Interviewer: This site on a Hydrogenobaculum thioredoxin mixes methionines and aromatic rings with charged side chains and exposed backbone. How does a nanobody cover the greasy parts while still giving the polar groups partners?

The target sequence is: MFKDMIEVTDKDIYQKVMASDTPAILIVTSPDNPRNQEFYEAIAKYIKLYGDKIGFYYLDTTKNDSQQDFGLWAEPSILCFAETMEMDRYENPPTDEQLQASINRMLRIK

The starting nanobody is: QVQLVESGGGLVQAGGSLRLSCAASGSIDNILNMGWYRQAPGKQRELVAAIRIDGRINYADSVKGRFTLSRDNAKNTVYLQMNSLKPEDTAVYYCNVLARRSYWGQGTQVTVSS

The two are predicted to dock like this:
Amino acid sequence: MFKDMIEVTDKDIYQKVMASDTPAILIVTSPDNPRNQEFYEAIAKYIKLYGDKIGFYYLDTTKNDSQQDFGLWAEPSILCFAETMEMDRYENPPTDEQLQASINRMLRIK
Amino acid sequence: QVQLVESGGGLVQAGGSLRLSCAASGSIDNILNMGWYRQAPGKQRELVAAIRIDGRINYADSVKGRFTLSRDNAKNTVYLQMNSLKPEDTAVYYCNVLARRSYWGQGTQVTVSS
Repeated sequence: MFKDMIEVTDKDIYQKVMASDTPAILIVTSPDNPRNQEFYEAIAKYIKLYGDKIGFYYLDTTKNDSQQDFGLWAEPSILCFAETMEMDRYENPPTDEQLQASINRMLRIK
Repeated sequence: QVQLVESGGGLVQAGGSLRLSCAASGSIDNILNMGWYRQAPGKQRELVAAIRIDGRINYADSVKGRFTLSRDNAKNTVYLQMNSLKPEDTAVYYCNVLARRSYWGQGTQVTVSS
């Protein structure tokens, strides 16, 4: 689905995203969603800039059920996690200003 | 089978106070944090306050100094004391427990009138 992101599933999302000491950005979507490219383009440069400090993941909603636990109103959605907390969520593609601010908060929190 | 039961929402004038409570029923293993999020009409859901299992508490900048999160471990309950309320605090407030899964309450409406 997104070649430079790591797929998570119901089996590993808890440890990789929610319980991890490493901050995570997660795209929750399905393969055929027409907005996938728009959401990917919003985060693509940050994968290169922050890929050594932030885990970038996707969850395929056609293969998993964990997305039902997030209380999401839209697909695709972007969820930002740090220190076991959901720091931000985006149900529309974030702007560069929005995403940079989210990343700054994620990397600052202890 | 876990239920989150929220209470304490309502209508209040600006400058007033409300206390939200959230009790988790049933057994939840491996709790990582508990807390409160809110969602205003037309806005995204945002973190208000959360307490990690190790006792650290994080607040959104917009509520720091006005809201206080506390936990009663014996009752498996979290409370959000909301003081100096502003119209901008008007939202549906959701309890969240993050464990092996993420559990959400049904939400409680807080309305702050000017």

Designer: In the starting model, the binder's CDR1 lies against target Tyr14, Ala19 and Thr84, CDR2 meets Glu83 and Met85, and CDR3 reaches Met18 and Asp69. Numbering is sequential along each chain rather than by an antibody scheme. Every structure and outcome here is computed, and none is measured.

Interviewer: Is A99P+S102K, in CDR3, enhancing, neutral or detrimental for affinity?

Designer: Strongly detrimental, by prediction. Binder Ala99 grazes target Tyr14, and Ser102 rests against target Asp69, but the variant has no reliable placement. Proline may distort the loop or lysine may crowd it, and this trial cannot separate the two.

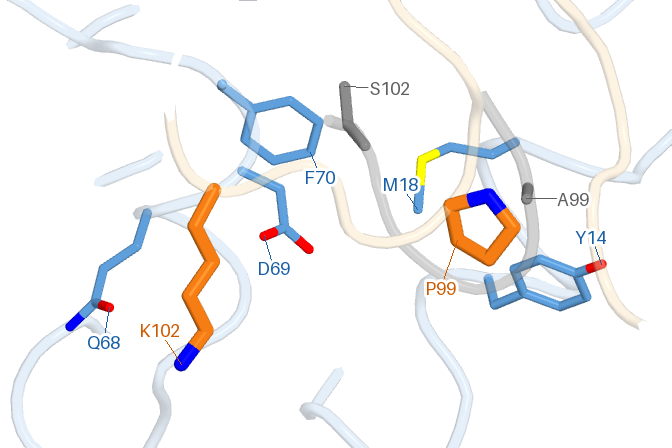
A99P+S102K near target Tyr14, Asp69 and Phe70, with old side chains gray, new ones orange and target residues blue. These views use one predicted model apiece and draw its polar contacts as dashes; some don't hold up in repeat predictions, and the text doesn't count them.

Interviewer: How would binding shift with N33R+R56H?

Designer: It is predicted to weaken greatly. Asn33 in CDR1 hydrogen-bonds to both the backbone and side chain of target Thr84, while Arg56 in CDR2 bonds to the backbone of target Lys110. The variant does not dock convincingly. Arginine may be too long for the close approach to Thr84.

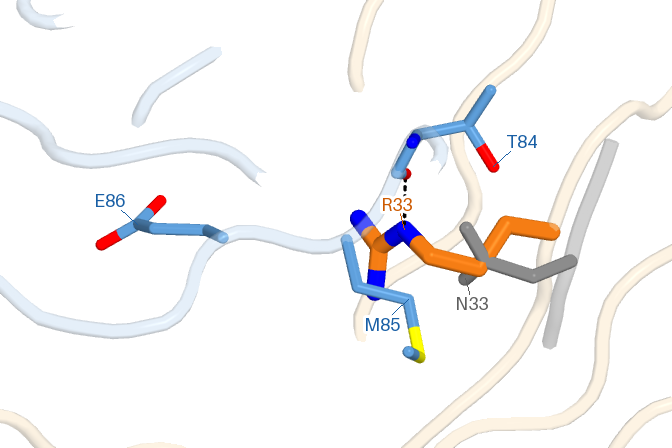
N33R beside target Thr84, Met85 and Glu86.

Interviewer: Does R52Y+L98F bind more tightly than the running best?

Designer: No, it is predicted to bind less tightly. Tyrosine removes the charge that binder Arg52 pairs with target Glu83, and phenylalanine puts a rigid ring where binder Leu98 fits against target Met18 and Thr84. Either could hurt, but the pose is too uncertain to show new contacts.

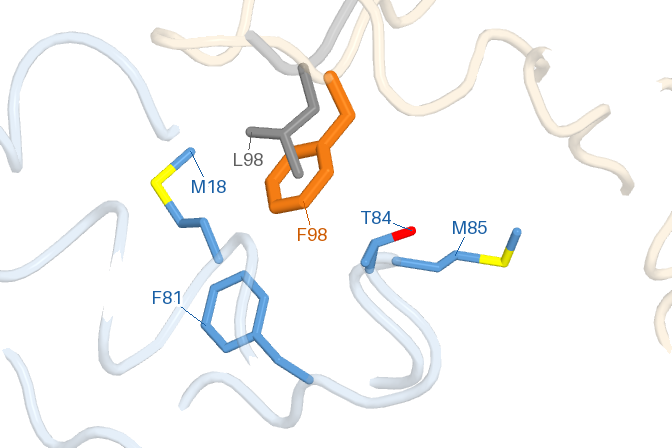
L98F among target Met18, Phe81, Thr84 and Met85.

Interviewer: I need a binder at least as good as the running best. Does N33V+S102A clear that bar?

Designer: No, the prediction falls short. Valine cannot make the side-chain hydrogen bonds that binder Asn33 offers target Thr84, and alanine removes a hydroxyl beside target Asp69. With no dependable pose, lost polar contact is only a plausible explanation.

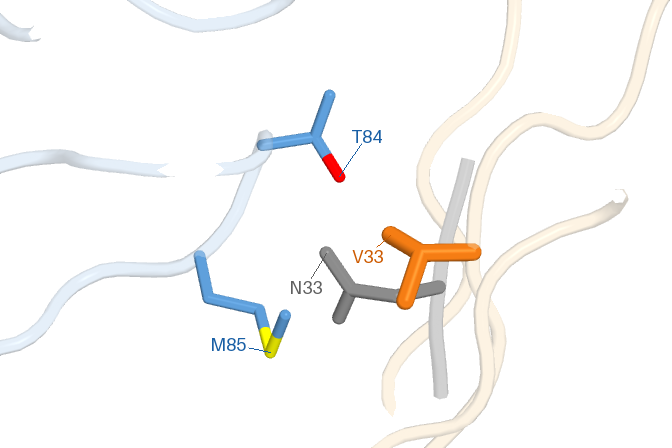
N33V next to target Thr84 and Met85.

Interviewer: How do you classify N33S+I53V?

Designer: As strongly enhancing in the prediction, and it becomes the running best. Binder Ser33 keeps the hydrogen bond to target Thr84's backbone and gives up the one to its side chain. Binder Leu32 gains contact with target Met18 and a backbone hydrogen bond to Thr84, while binder Arg52 settles against target Met85. The shorter serine may let CDR1 sit closer. Position 53 in CDR2 has no steady contact before or after, though it could act indirectly.

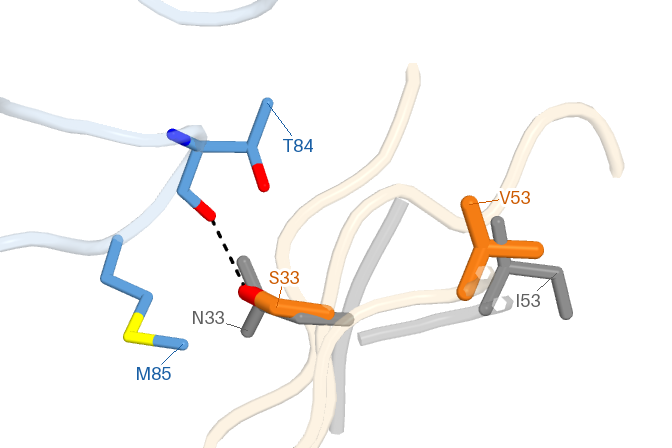
N33S+I53V with target Thr84 and Met85.

Interviewer: What happens to binding if that design takes on L32V+R52I?

Designer: It is expected to weaken sharply. Binder Leu32 spans target Tyr14, Met18, Ala19 and Thr84, and binder Arg52 combines a salt bridge to target Glu83 with packing against Met85. The variant finds no trustworthy position, perhaps because valine lacks the reach and isoleucine the charge.

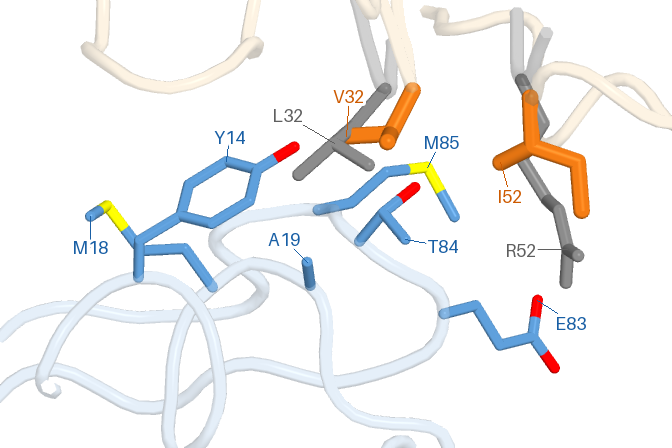
L32V+R52I with target Tyr14, Met18, Glu83 and Met85.

Interviewer: Is S33K+A99S tighter than the running best?

Designer: No, it is modelled as far weaker. Lysine replaces the compact binder Ser33 that bonds to target Thr84's backbone, and serine adds polarity where binder Ala99 brushes target Tyr14 and Met18. The new contacts are uncertain, but as with arginine, position 33 may lack room for a long side chain.

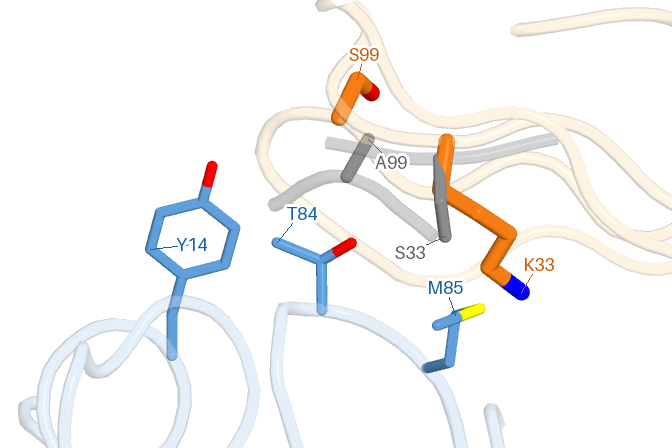
S33K+A99S near target Tyr14, Thr84 and Met85.

Interviewer: Does N30H+L98A at least match the running best?

Designer: No, it falls far short in the prediction. Binder Leu98 nestles against target Met18, Phe81 and Thr84, whereas alanine only skims Thr84. Binder Ser33 gains a hydrogen bond, but Leu32, Arg52 and Arg56 each lose an interaction. Binder position 30 grazes target Tyr14 either way, so lost hydrophobic filling at 98 seems the likelier cause.

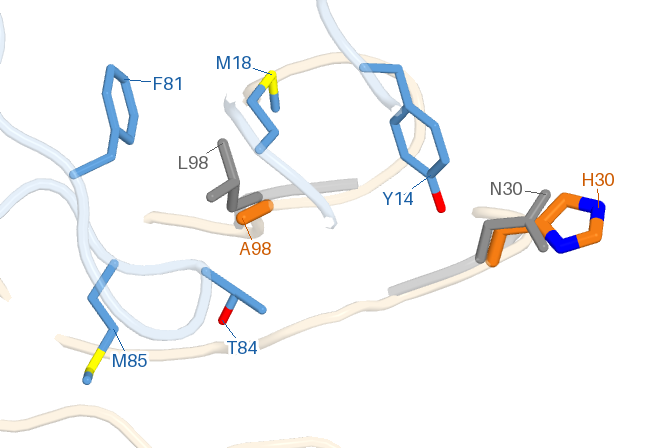
N30H+L98A with target Tyr14, Met18, Phe81 and Thr84.

Interviewer: Is L32I+L98N enhancing, neutral or detrimental?

Designer: Heavily detrimental to predicted affinity. Both binder leucines touch target Met18 and Thr84, and without them the nanobody cannot be placed with confidence. Isoleucine branches closer to the backbone, which may spoil the fit, while asparagine brings an amide to a largely greasy patch.

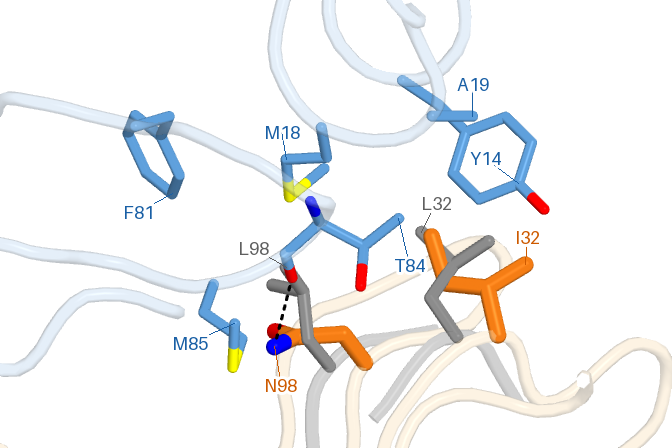
L32I+L98N around target Tyr14, Met18, Phe81 and Thr84.

Interviewer: How would I51P+N58E, in CDR2, shift binding?

Designer: It would likely weaken, according to the model. Binder Glu58 keeps asparagine's contact with target Met85, loses Ile109 and forms a salt bridge with Arg108. Binder Pro51, like the isoleucine, makes only glancing contact. Elsewhere, binder Val53 gains a backbone bond to target Glu83, but binder Arg52 approaches the like-charged Arg108, and binder Leu32 loses target Tyr14, Met18 and its bond to Thr84. The gains in CDR2 seem to come at CDR1's expense.

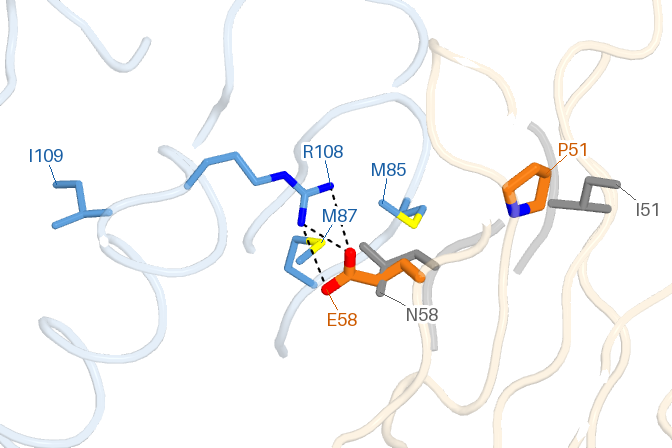
I51P+N58E with target Met85, Arg108 and Ile109.

Interviewer: Does N30G+I31L, in CDR1, bind more tightly than the running best?

Designer: Yes, it is predicted to, and both mutations carry forward. Where binder Asn30 only brushes target Tyr14, Gly30 hydrogen-bonds to it through the backbone, although binder Leu32 loses its backbone bond to target Thr84. Glycine's flexibility may help the loop turn toward the tyrosine. Binder position 31 has no steady contact with either side chain, so its share is unclear.

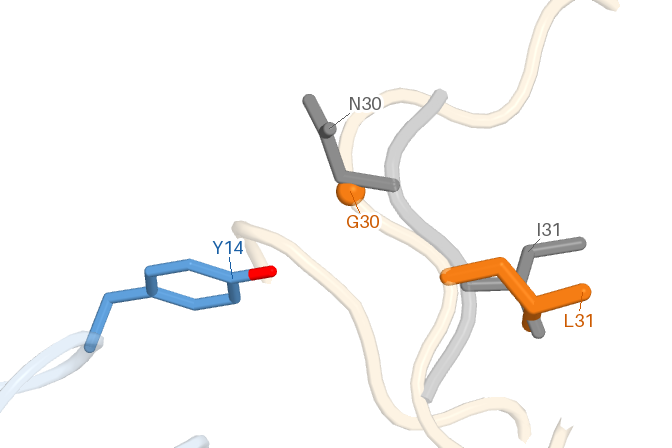
N30G+I31L beside target Tyr14.

Interviewer: Does R56K+S102T clear the bar that design sets?

Designer: Yes, it surpasses it in the prediction and becomes the running best. Binder Arg56 by now hardly reaches target Glu83, whereas Lys56 forms a salt bridge with it. Binder Thr102 stays against target Asp69 but drops serine's contact with Phe70, and binder Arg101 loses its packing against Asp69 while keeping their salt bridge. The new charge pair is a plausible source of the gain, though neither mutation is tested alone.

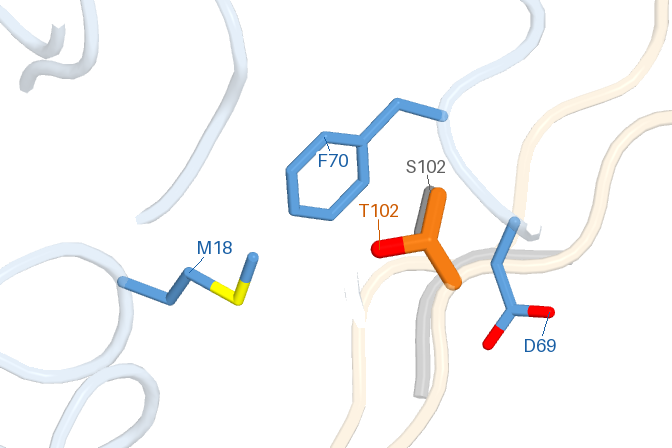
S102T near target Met18, Asp69 and Phe70.

Interviewer: Which class does S33D+R101K fall into?

Designer: Detrimental, with a large predicted loss. Binder Asp33 bonds to the side chain of target Thr84 instead of its backbone, and binder Lys101 touches target Asp69 without arginine's salt bridge. Aspartate cannot donate a hydrogen bond as serine does, and its charge may sit poorly near target Glu83. At 101, keeping the charge does not preserve the modelled pairing.

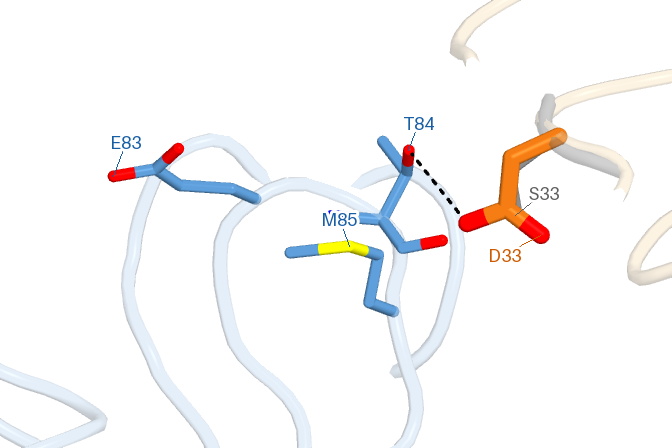
S33D beside target Glu83, Thr84 and Met85.

Interviewer: How would binding respond to L32A+A99Y?

Designer: It is predicted to drop steeply. Alanine removes most of the binder side chain that covers target Tyr14, Met18, Ala19 and Thr84, while tyrosine adds bulk where binder Ala99 lightly meets Tyr14 and Met18. No reliable pose emerges, which suggests that a ring from CDR3 cannot simply stand in for the CDR1 leucine.

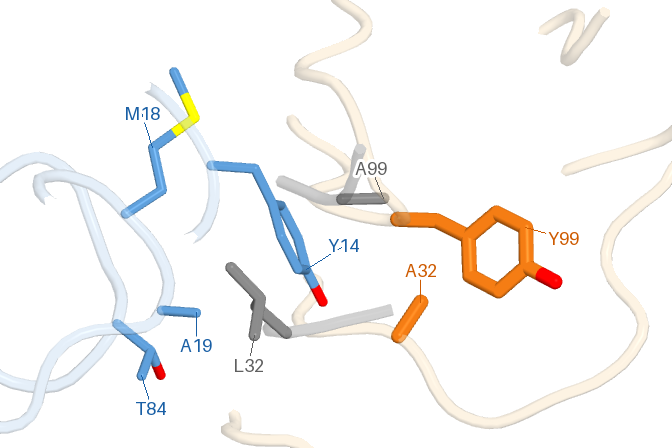
L32A+A99Y laid onto the earlier design's pose, with target Tyr14, Met18, Ala19 and Thr84.

Interviewer: Does G30S+R101L hold the target more tightly than the running best?

Designer: No, less tightly in the model. Binder Ser30 retains the backbone hydrogen bond to target Tyr14 and adds some packing there. Binder Leu101, however, has no steady contact where arginine pairs with target Asp69. The missing salt bridge is the more evident explanation.

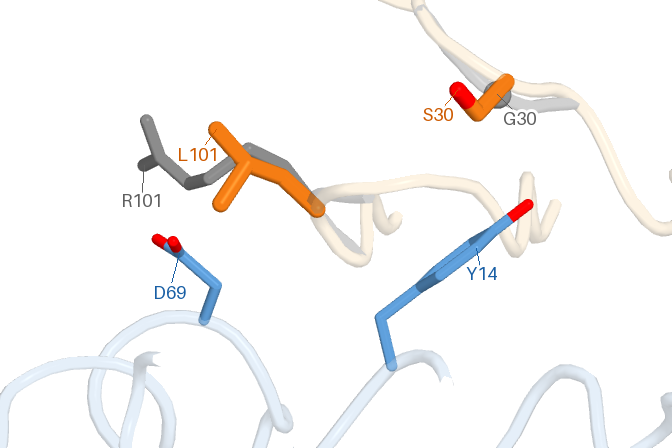
G30S+R101L with target Tyr14 and Asp69.

Interviewer: Is L98D+T102A at least as good as the running best?

Designer: No, it is computed to be far worse. Binder Leu98 now lies against target Met18, Phe81 and Met85, and aspartate keeps only Met18. Binder Ala102 adds a backbone hydrogen bond to target Asp69 and contact with Phe70, but these probably cannot repay the cost of putting a carboxylate in a hydrophobic patch.

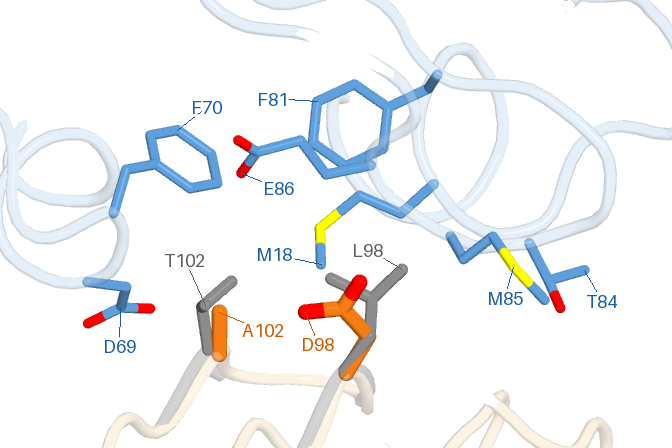
L98D+T102A among target Met18, Asp69, Phe70, Phe81 and Met85.

Interviewer: How would you classify R101M+T102Q?

Designer: As strongly detrimental to predicted affinity. Binder Met101 lies against target Asp69 but has no charge to pair with it. Binder Gln102 leaves Asp69 for target Phe70 and a hydrogen bond to Glu86. Those new contacts appear to be a poor exchange for CDR3's hold on the aspartate.

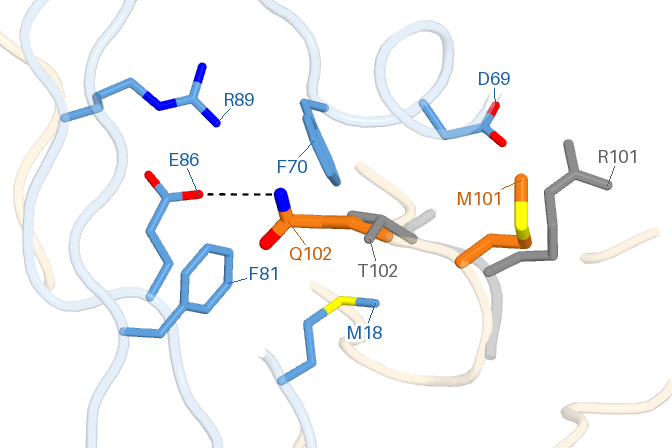
R101M+T102Q near target Asp69, Phe70 and Glu86.

Interviewer: Which way would K56R+L98G move binding?

Designer: It is expected to become much weaker. Binder Arg56 keeps the salt bridge to target Glu83 and adds a bond to the backbone of Lys110, while binder Gly98 loses leucine's contacts with target Met18, Phe81 and Met85. That points to the vacated patch, and perhaps a looser CDR3, as the cause.

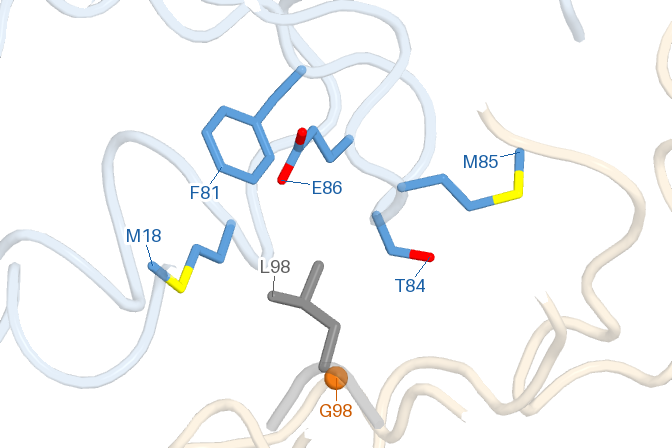
L98G with target Met18, Phe81 and Met85.

Interviewer: Does A50P+L98I bind more tightly than the running best?

Designer: No, about as tightly by prediction, so the running best stays. Binder Pro50 touches target Met85 as alanine does, and binder Ile98 preserves the contacts with target Met18, Phe81 and Met85. The patch seems to accept either branching pattern in an aliphatic side chain of this size.

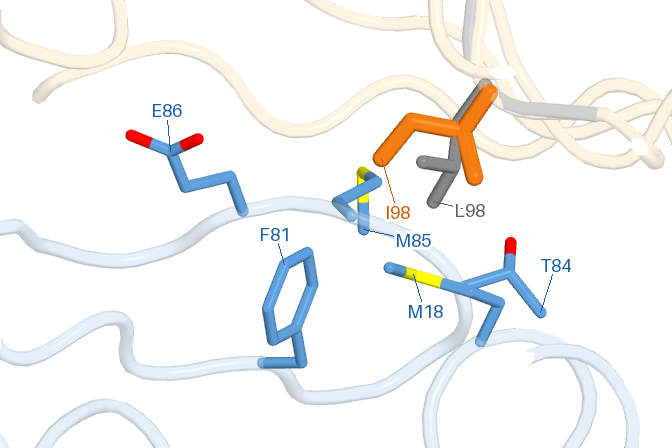
L98I with target Met18, Phe81 and Met85.

Interviewer: Which design is best overall?

Designer: The one carrying N30G+I31L+N33S+I53V+R56K+S102T. It is predicted to bind far better than the start, with a confidently modelled interface.

Its sequence is: QVQLVESGGGLVQAGGSLRLSCAASGSIDGLLSMGWYRQAPGKQRELVAAIRVDGKINYADSVKGRFTLSRDNAKNTVYLQMNSLKPEDTAVYYCNVLARRTYWGQGTQVTVSS

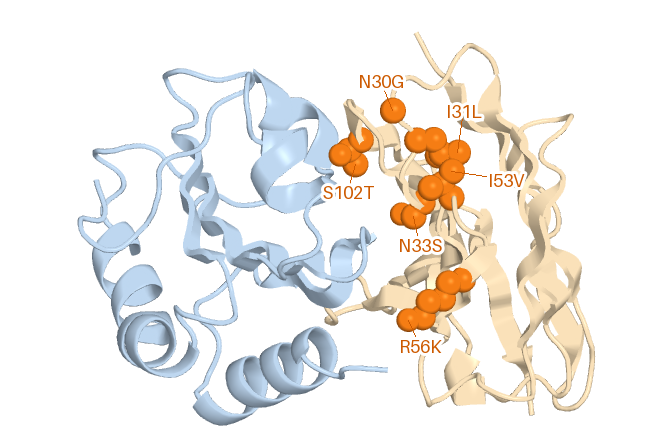
The final complex, with the target pale blue, the binder pale orange and side chains that differ from the start as orange spheres.

Interviewer: So what does this target want from a binder?

Designer: The mutations come in pairs, so the lesson for each position is an inference. The predictions favor a hydrophobic center, with binder Leu32 against target Tyr14, Met18 and Ala19, and leucine or isoleucine at 98 against target Met18, Phe81 and Met85. Beside it they favor small CDR1 residues: Ser33 bonding to target Thr84's backbone, and Gly30 offering its own backbone to target Tyr14.

Around that center they favor salt bridges from binder Lys56 to target Glu83 and from binder Arg101 to target Asp69, with a compact Thr102 alongside. Binder Ala50, Arg52 and Asn58 cover target Met85. Framework Tyr37 and Trp104, never varied here, bond to the target backbone at Glu86 and Phe70.

The predictions disfavor designs that put charge or valine at binder position 33, replace Leu32, Arg52, Ala99 or Arg101, or make 98 tiny, polar or aromatic. Extra polar contacts at the edge do not make up for lost packing at the center in these models.